Q: The target is a Sulfurospirillum response regulator with a CheY-like receiver domain and a winged-helix DNA-binding domain.

Target sequence: MLDLGVMSCCNRYTVLCVDDEKEFLDYLSAILKLYFLEVYAVLSVKEAYEIIEDHPIDLIITDVYMPKINGIDFIQKIRSERSAISVIFLTACFEKDFLHAAIPLGLDAYLTKPVTLEKLFATLRRSIEIMENRSSKTYALKGGVSFDLIDEVVYTTASRKIIDLTPKELALLSLLVKNQHLILSKSVIEEYLWEFESIANSSVKTLIKKLRTKIGESAIVTHSTIGYSIVLEEKAS

Starting nanobody, numbered sequentially along the chain: EVQLVESGGGLVQAGGSLRLSCVASGITIEDNVMAWYRQPPGNERDWVATIYYDRTAYADSVKGRFTVSRDNAKNTLYLQMNSLEPEDTATYYCWDFNNPIWGQGTLVTVSS

Predicted complex (target, then binder):
Amino acid sequence: MLDLGVMSCCNRYTVLCVDDEKEFLDYLSAILKLYFLEVYAVLSVKEAYEIIEDHPIDLIITDVYMPKINGIDFIQKIRSERSAISVIFLTACFEKDFLHAAIPLGLDAYLTKPVTLEKLFATLRRSIEIMENRSSKTYALKGGVSFDLIDEVVYTTASRKIIDLTPKELALLSLLVKNQHLILSKSVIEEYLWEFESIANSSVKTLIKKLRTKIGESAIVTHSTIGYSIVLEEKAS
Amino acid sequence: EVQLVESGGGLVQAGGSLRLSCVASGITIEDNVMAWYRQPPGNERDWVATIYYDRTAYADSVKGRFTVSRDNAKNTLYLQMNSLEPEDTATYYCWDFNNPIWGQGTLVTVSS
């Protein structure tokens, strides 16, 4: 059995497994519970939605072929609500129709049936590496929003719904996060964001207001006459 | 050539304890993901506990009462069962995720 050193990071993550075969869910649970903080295993998409509503979920492992609602439709709905939850699909075989439907959904990986221990660990390692990369450059802002600095993605921390920012809003947020220990003056922000346009019609105050309406009022502090700073959530131990 | 032989089952009163053993041959359990399952009379086989190196995991129904362990020198997997309840009555099997084969199992009967 391969040493899966990156799997030691799983104790911070919660996984939801969705499959209509109880024996297979038991197989996954028996292994995943060695590593993950919490493992939820459900037999239907309906139950999966209930878990997602009640608990923060970091990773979904879902079967493609299920009665009533298939796994592709399930994840399409999750993504239509602008969720960025990590996803691994289980598929019986490679089909052109599967790949065509799955690639736009932004899956982390797929796992072909029959599932062997080696395939499972290899697939999990890939997904965990992606999540760890994201986490090491992901900043939890005060007020329940997270920012992935590498991919420039902003999302609600609990439900992982994507929040659309304009390029200027992203640039402002990135600047504040990169300088999280500083108070950035209006002139510094202007110079960085409008380097070529010293007489731009936009103002820092307006851009800050727009950003606050999207990521919450508590994430950015105004220091009267001085400037602005980002406020991050305190990390648990 | 892989063989798993379970033993240590028997009749025990509710609240009692038993230790099950599973002797492996044809494999070295130290490097494998090993588990205990149980099959209650007339029901499906259920997962009980898993061990891999220093990591263990348990089904909610047995957490705090059962302990999985191993002795690598004897190539033997153990299940220590404490505070037994009638619902624990089942045939208990050890399982090797790396070489999936079932043994004969060992019957545990917990009387009320």
């Amino acid at each position: 059995m391969l040493d899966l050193g990156v799997m030691s990071c799983c104790n911070r993550y919660t996984v939801l497994c969705v499959d209509d075969e109880k024996e297979f869910l038991d197989y996954l649970s028996a292994i995943l519970k060695l590593y993950f903080l919490e493992v939820y295993a459900v037999l239907s998409v309906k139950e999966a939605y209930e878990i997602i509503e009640d608990h923060p979920i970091d990773l979904i492992i879902t079967d493609v072929y299920m009665p009533k609602i298939n796994g592709i439709d399930f994840i399409q709905k999750i993504r239509s609500e602008r969720s960025a939850i990590s996803v691994i699909f289980l598929t019986a075989c490679f089909e052109k129709d599967f790949l065509h439907a799955a690639i736009p959904l932004g899956l982390d990986a797929y796992l072909t049936k029959p599932v062997t221990l080696e395939k499972l660990f290899a697939t999990l390692r890939r997904s965990i590496e992606i999540m760890e990369n994201r986490s090491s450059k992901t900043y939890a802002l005060k007020g329940g929003v997270s920012f992935d600095l590498i991919d420039e993605v902003v999302y609600t921390t609990a439900s992982r719904k994507i929040i659309d920012l304009t390029p200027k809003e992203l640039a402002l947020l990135s600047l504040l996060v990169k300088n999280q220990h500083l108070i950035l003056s209006k002139s510094v922000i202007e110079e960085y964001l409008w380097e070529f346009e010293s007489i731009a019609n936009s103002s820092v105050k307006t851009l800050i207001k727009k950003l606050r309406t999207k990521i919450g009022e508590s994430a950015i502090v105004t220091h009267s006459t001085i400037g602005y700073s980002i406020v991050l959530e305190e990390k648990a131990s | 050539e892989v063989q798993l032989v379970e033993s240590g089952g028997g009749l025990v009163q509710a609240g009692g304890s038993l230790r099950l053993s599973c002797v492996a041959s044809g494999i070295t359990i130290e490097d494998n993901v090993m588990a205990w399952y149980r099959q209650p009379p007339g029901n499906e086989r259920d997962w009980v506990a898993t061990i891999y190196y220093d990591r263990t995991a348990y089904a909610d129904s047995v957490k705090g009462r059962f302990t999985v362990s191993r002795d690598n020198a004897k190539n033997t997997l153990y299940l220590q069962m404490n505070s037994l309840e009638p619902e624990d009555t089942a045939t208990y099997y050890c399982w090797d995720f790396n070489n999936p084969i079932w043994g004969q199992g060992t019957l545990v009967t917990v009387s009320s």

All structures and binding effects here are model predictions, and experiments might show something different.

What does M34L do in the nanobody's CDR1?

A: It is predicted to improve binding. Neither methionine nor leucine makes steady contact with the target, so contacts don't explain the gain. M34L joins the parent sequence.

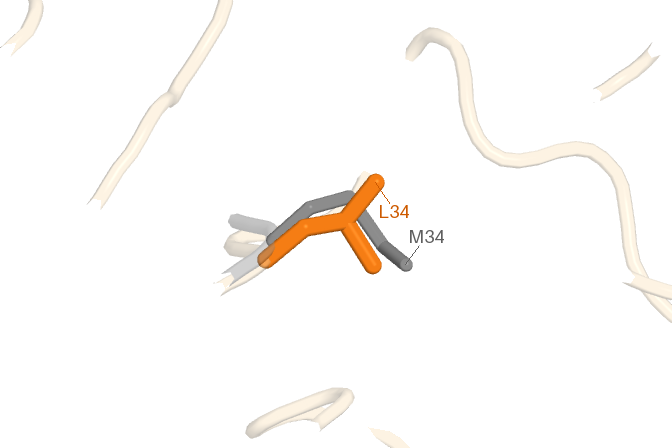
M34L has no target residue close enough to draw; close-ups show old side chains gray, new ones orange and target residues blue. Only one of the repeated predictions is pictured each time, with dashes for its possible hydrogen bonds; the description keeps to bonds found in a majority of the models.

Q: What about I51S and Y52S in CDR2, with F97Y in CDR3?

A: Predicted binding is far weaker, with no reliable placement on the target. In the parent sequence, F97 rests against target Y27, A30 and I31, while I51 and Y52 graze target L34. All three mutations add polarity, which may suit these hydrophobic surfaces poorly.

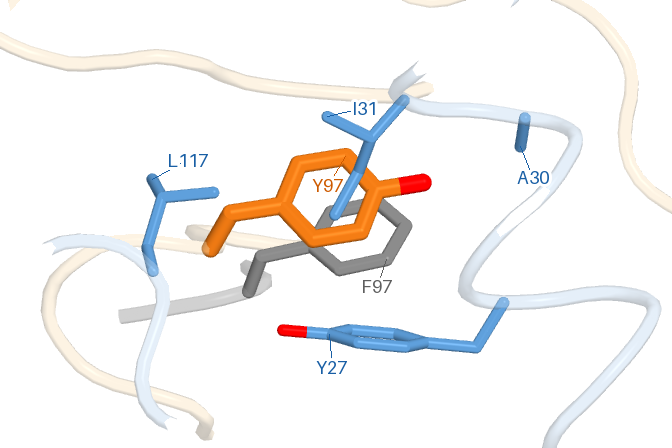
F97Y with target Y27, A30, I31 and L117.

Q: And P100R in CDR3?

A: It ranks better and is carried forward. Proline has no steady contact, whereas the longer arginine just reaches target Y27. That light touch hardly explains the gain, especially as nanobody D46 loses its salt bridge to target K22.

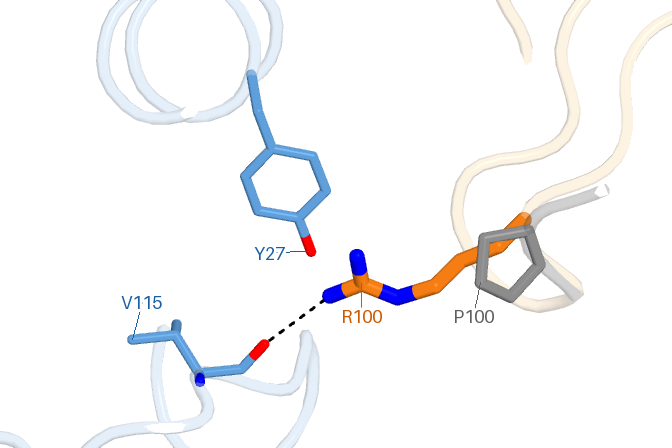
P100R with target Y27 and V115.

Q: How does N99T fare next door?

A: It comes out behind in the prediction. Neither side chain steadily touches the target. Elsewhere, nanobody R55 and W95 gain contacts and F97 loses target A30, leaving no clear explanation.

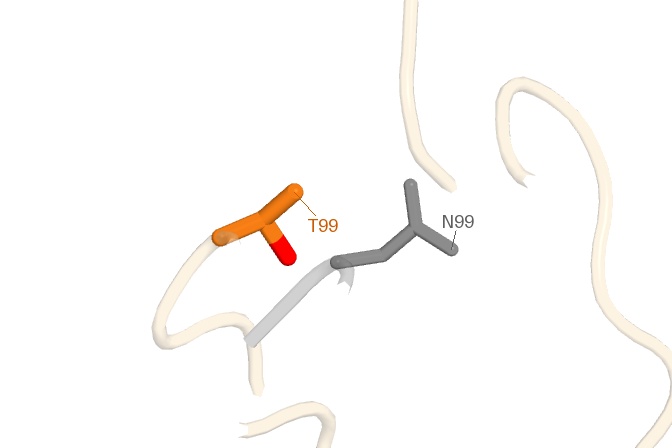
N99T, with no target residue near enough to draw.

Q: Suppose Y52L, N98D and R100L come together?

A: The variant ranks far worse. Here the parent's Y52 hydrogen-bonds to the backbone of target L2 and lies against target L2, D3 and F121; leucine loses the bond and makes only glancing contacts. Nanobody position 98 keeps target L117, while 100 loses target Y27. Losing tyrosine may matter, but it isn't tested alone.

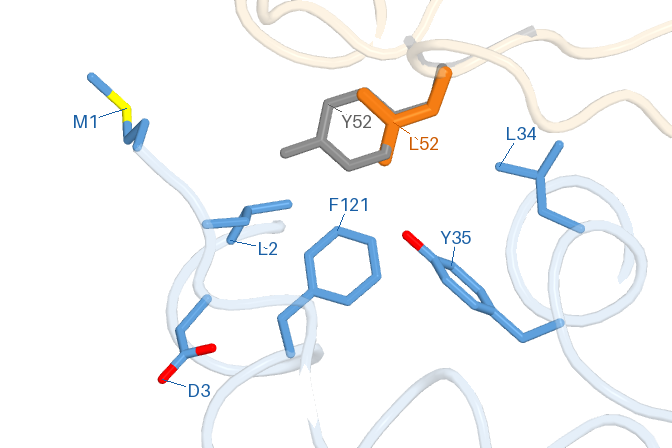
Y52L with target L2, D3, L34, Y35 and F121.

Q: What happens with A57W in CDR2, plus N98W and R100I?

A: They are expected to hurt greatly, and the model cannot place the nanobody with confidence. The parent's A57 nestles against target K33 and L34, and its N98 against target L117. Either tryptophan could crowd the interface.

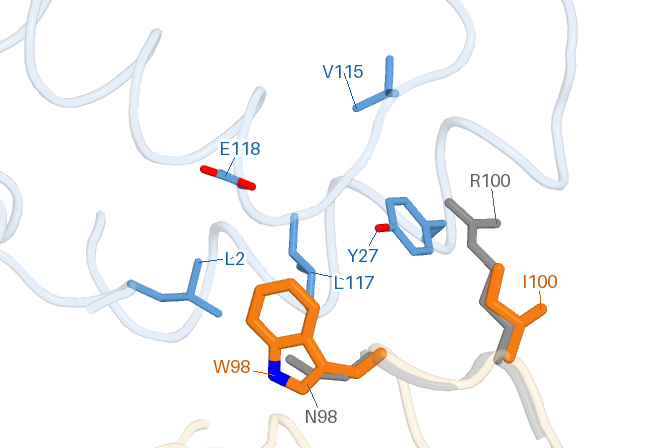
N98W and R100I, laid onto the parent's pose, with target Y27, V115 and L117.

Q: And Y52F, R55S and A57S, all in CDR2?

A: This variant comes out far behind in the prediction. Phenylalanine lacks the tyrosine hydroxyl, and the bond to target L2 disappears. S55 still touches target Y35 but loses arginine's salt bridge to target D3 and its hydrogen bond to the target's L34 backbone. Nanobody T50 also loses its bond to target A30. S57 gains one to the target's K33 backbone, apparently too little compensation.

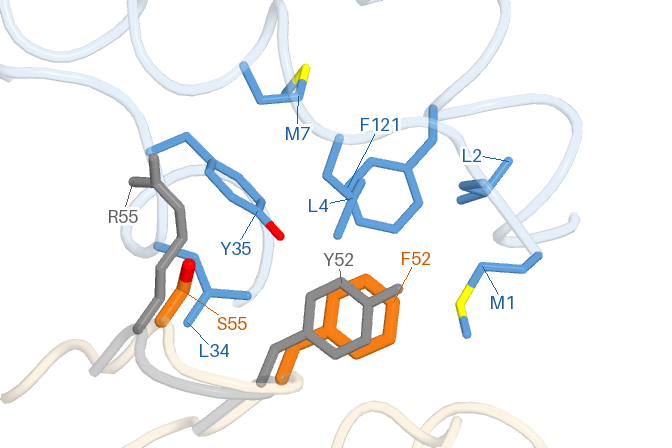
Y52F and R55S with target L2, L4, L34 and Y35.

Q: What does A57W do alone?

A: Predicted binding is much weaker, with no dependable pose. This mutation is therefore sufficient for a large loss, probably because an indole ring cannot fit where alanine's methyl meets target K33 and L34.

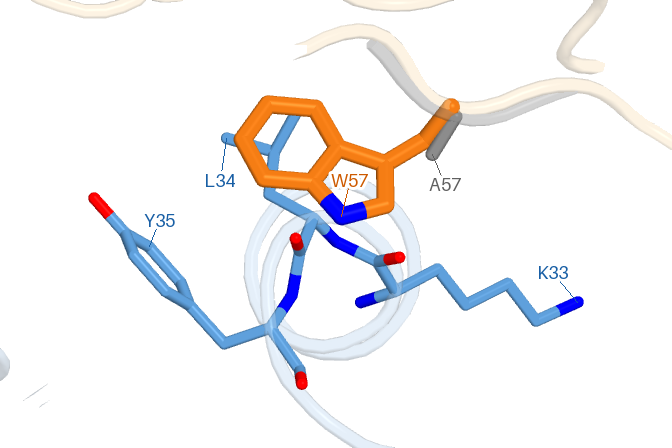
A57W, laid onto the parent's pose, with target K33, L34 and Y35.

Q: How about F97V?

A: It ranks about the same and is not carried forward. Valine keeps target Y27 and I31 but loses A30 and L117. Nanobody V33, Y37 and Y52 pick up contacts, perhaps compensating. A smaller hydrophobic side chain seems adequate here.

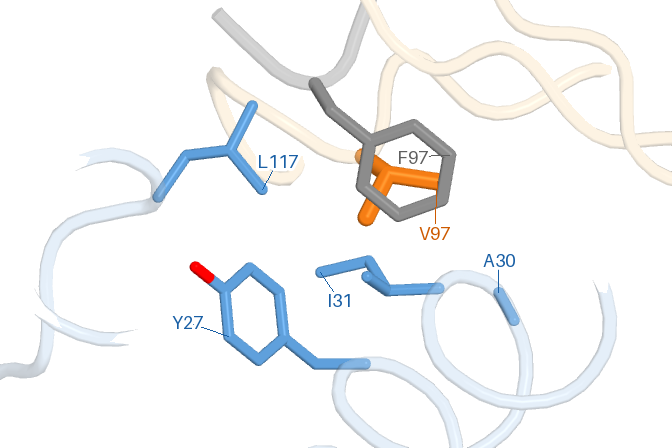
F97V with target Y27, A30, I31 and L117.

Q: And R55F?

A: It is predicted to impair binding severely. Phenylalanine touches target L4, giving up the salt bridge to target D3, the backbone bond to L34 and the contact with Y35. A nonpolar ring apparently cannot replace arginine's charge and hydrogen bonding.

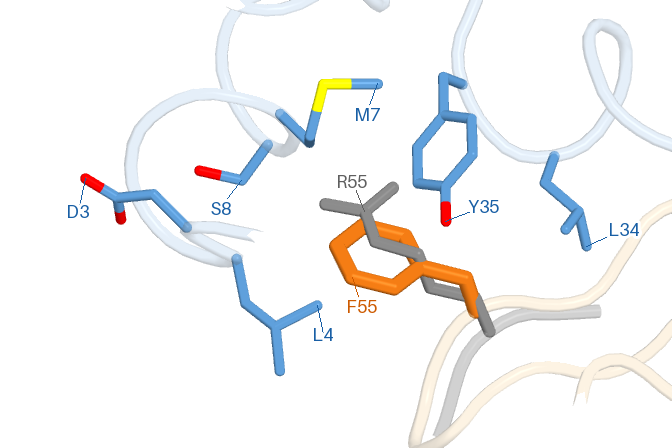
R55F with target D3, L4, L34 and Y35.

Q: What comes of V33M in CDR1, T56I in CDR2 and N98Q in CDR3?

A: Together they are expected to help, and all three enter the parent sequence. Valine touches only target L117, whereas the longer, flexible methionine reaches I31, L34, L117 and F121. Nanobody position 56 still skims target L34, and 98 still meets target L117. Nanobody W95 gains contact with target Y27, and R100 a hydrogen bond to it. Fuller coverage of the hydrophobic patch is a plausible reason, though no mutation is isolated.

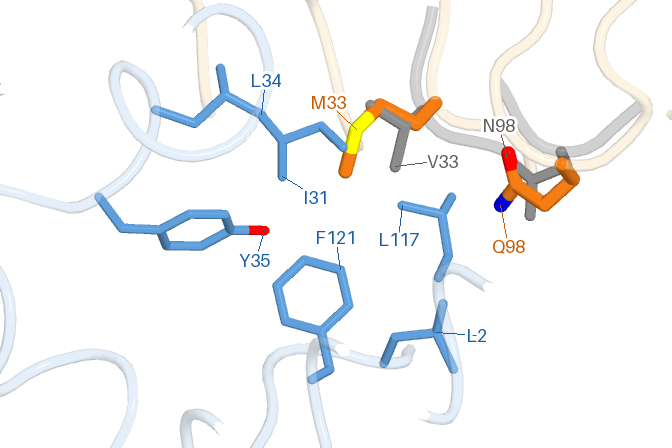
V33M and N98Q with target I31, L34, L117 and F121.

Q: What about R55L, F97W and R100H?

A: The variant ranks far worse and has no trustworthy pose. Leucine cannot make R55's salt bridge, and tryptophan may crowd F97's site. Histidine may fall short of target Y27 and the V115 backbone, both now hydrogen-bonded by R100. Their separate effects are unknown.

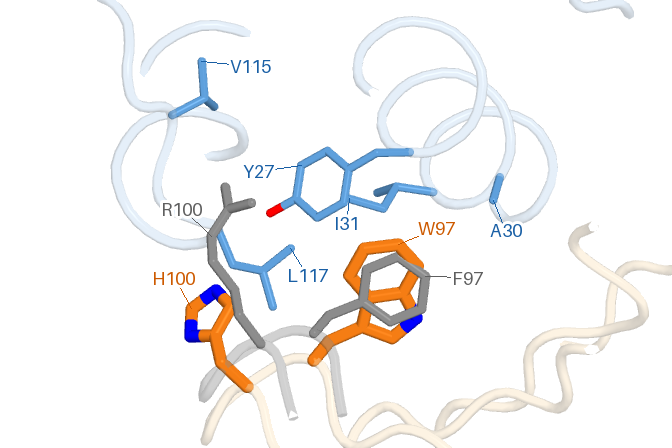
F97W and R100H with target Y27, I31, V115 and L117.

Q: And M33L, R55K and Q98N?

A: Predicted binding is essentially unchanged, and the parent sequence stays. L33 retains target I31 and L117 but loses L34 and F121, while N98 keeps target L117. K55 preserves the salt bridge to target D3 and the contact with Y35, without the backbone bond. Set beside R55F, this suggests that positive charge matters more than that bond.

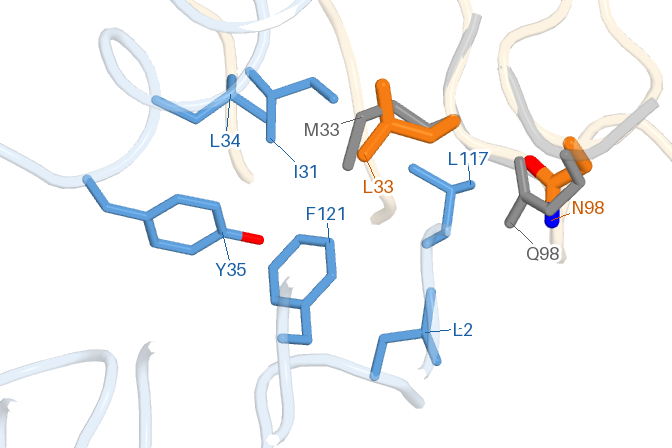
M33L and Q98N with target I31, L34, L117 and F121.

Q: How does T50W fare in CDR2?

A: It falls far behind in the prediction, with no convincing bound arrangement. Threonine hydrogen-bonds to the backbone of target A30 and touches target L34. Tryptophan removes the hydroxyl and is probably too bulky this close to the helix.

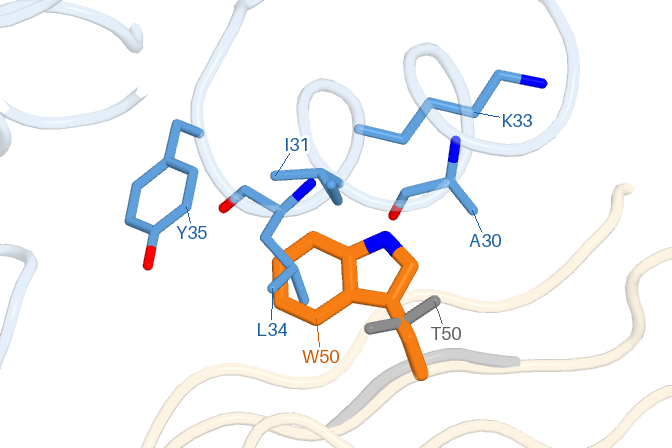
T50W, laid onto the parent's pose, with target A30, I31, K33 and L34.

Q: What do M33V, Y52N and R55L do together?

A: They are predicted to impair binding greatly. V33 touches only target L2 and L117. N52 trades the backbone bond to target L2 for a hydrogen bond to target Y35. L55 meets target L4 and Y35 but loses the D3 salt bridge and L34 backbone bond. The outcome fits a need for charge at nanobody position 55, though all three may contribute.

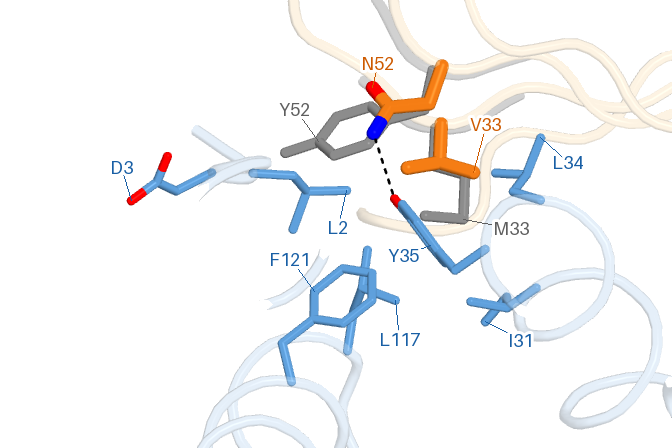
M33V and Y52N with target L2, I31, L34, Y35 and L117.

Q: And A57V?

A: It ranks far worse. Valine still touches target K33 and L34, while nanobody F97 loses target L117. Taken with A57W, this suggests a space so tight that even a branched side chain disturbs the fit.

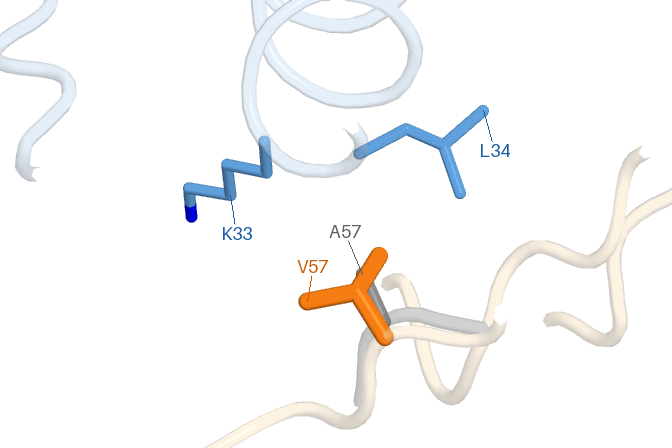
A57V with target K33 and L34.

Q: Which design is best overall?

A: The one carrying V33M, M34L, T56I, N98Q and P100R ranks far better than the start, with a confidently predicted interface.

Final sequence: EVQLVESGGGLVQAGGSLRLSCVASGITIEDNMLAWYRQPPGNERDWVATIYYDRIAYADSVKGRFTVSRDNAKNTLYLQMNSLEPEDTATYYCWDFQNRIWGQGTLVTVSS

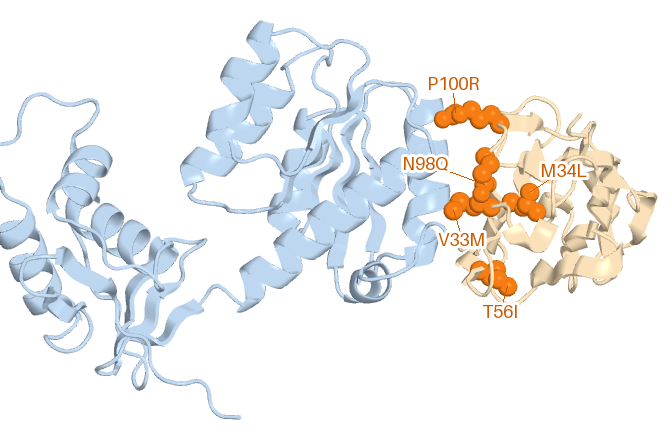
The whole final complex, with the target pale blue, the nanobody pale orange and side chains that differ from the start as orange spheres.

Q: What does this target want from a binder?

A: The predictions favor hydrophobic coverage of target Y27, I31, L34, L117 and F121, supplied by nanobody M33 and F97. Valine is tolerated at 97, as is leucine at 33 in one combination.

Around that patch, they favor positive charge at nanobody position 55 facing target D3, and arginine at 100 near target Y27 and V115. Nanobody T50 and Y52 hydrogen-bond to the target backbone at A30 and L2; the case for Y52 rests only on combined mutations.

The predictions favor keeping nanobody position 57 as small as alanine, and avoiding tryptophan at 50 or an uncharged side chain at 55.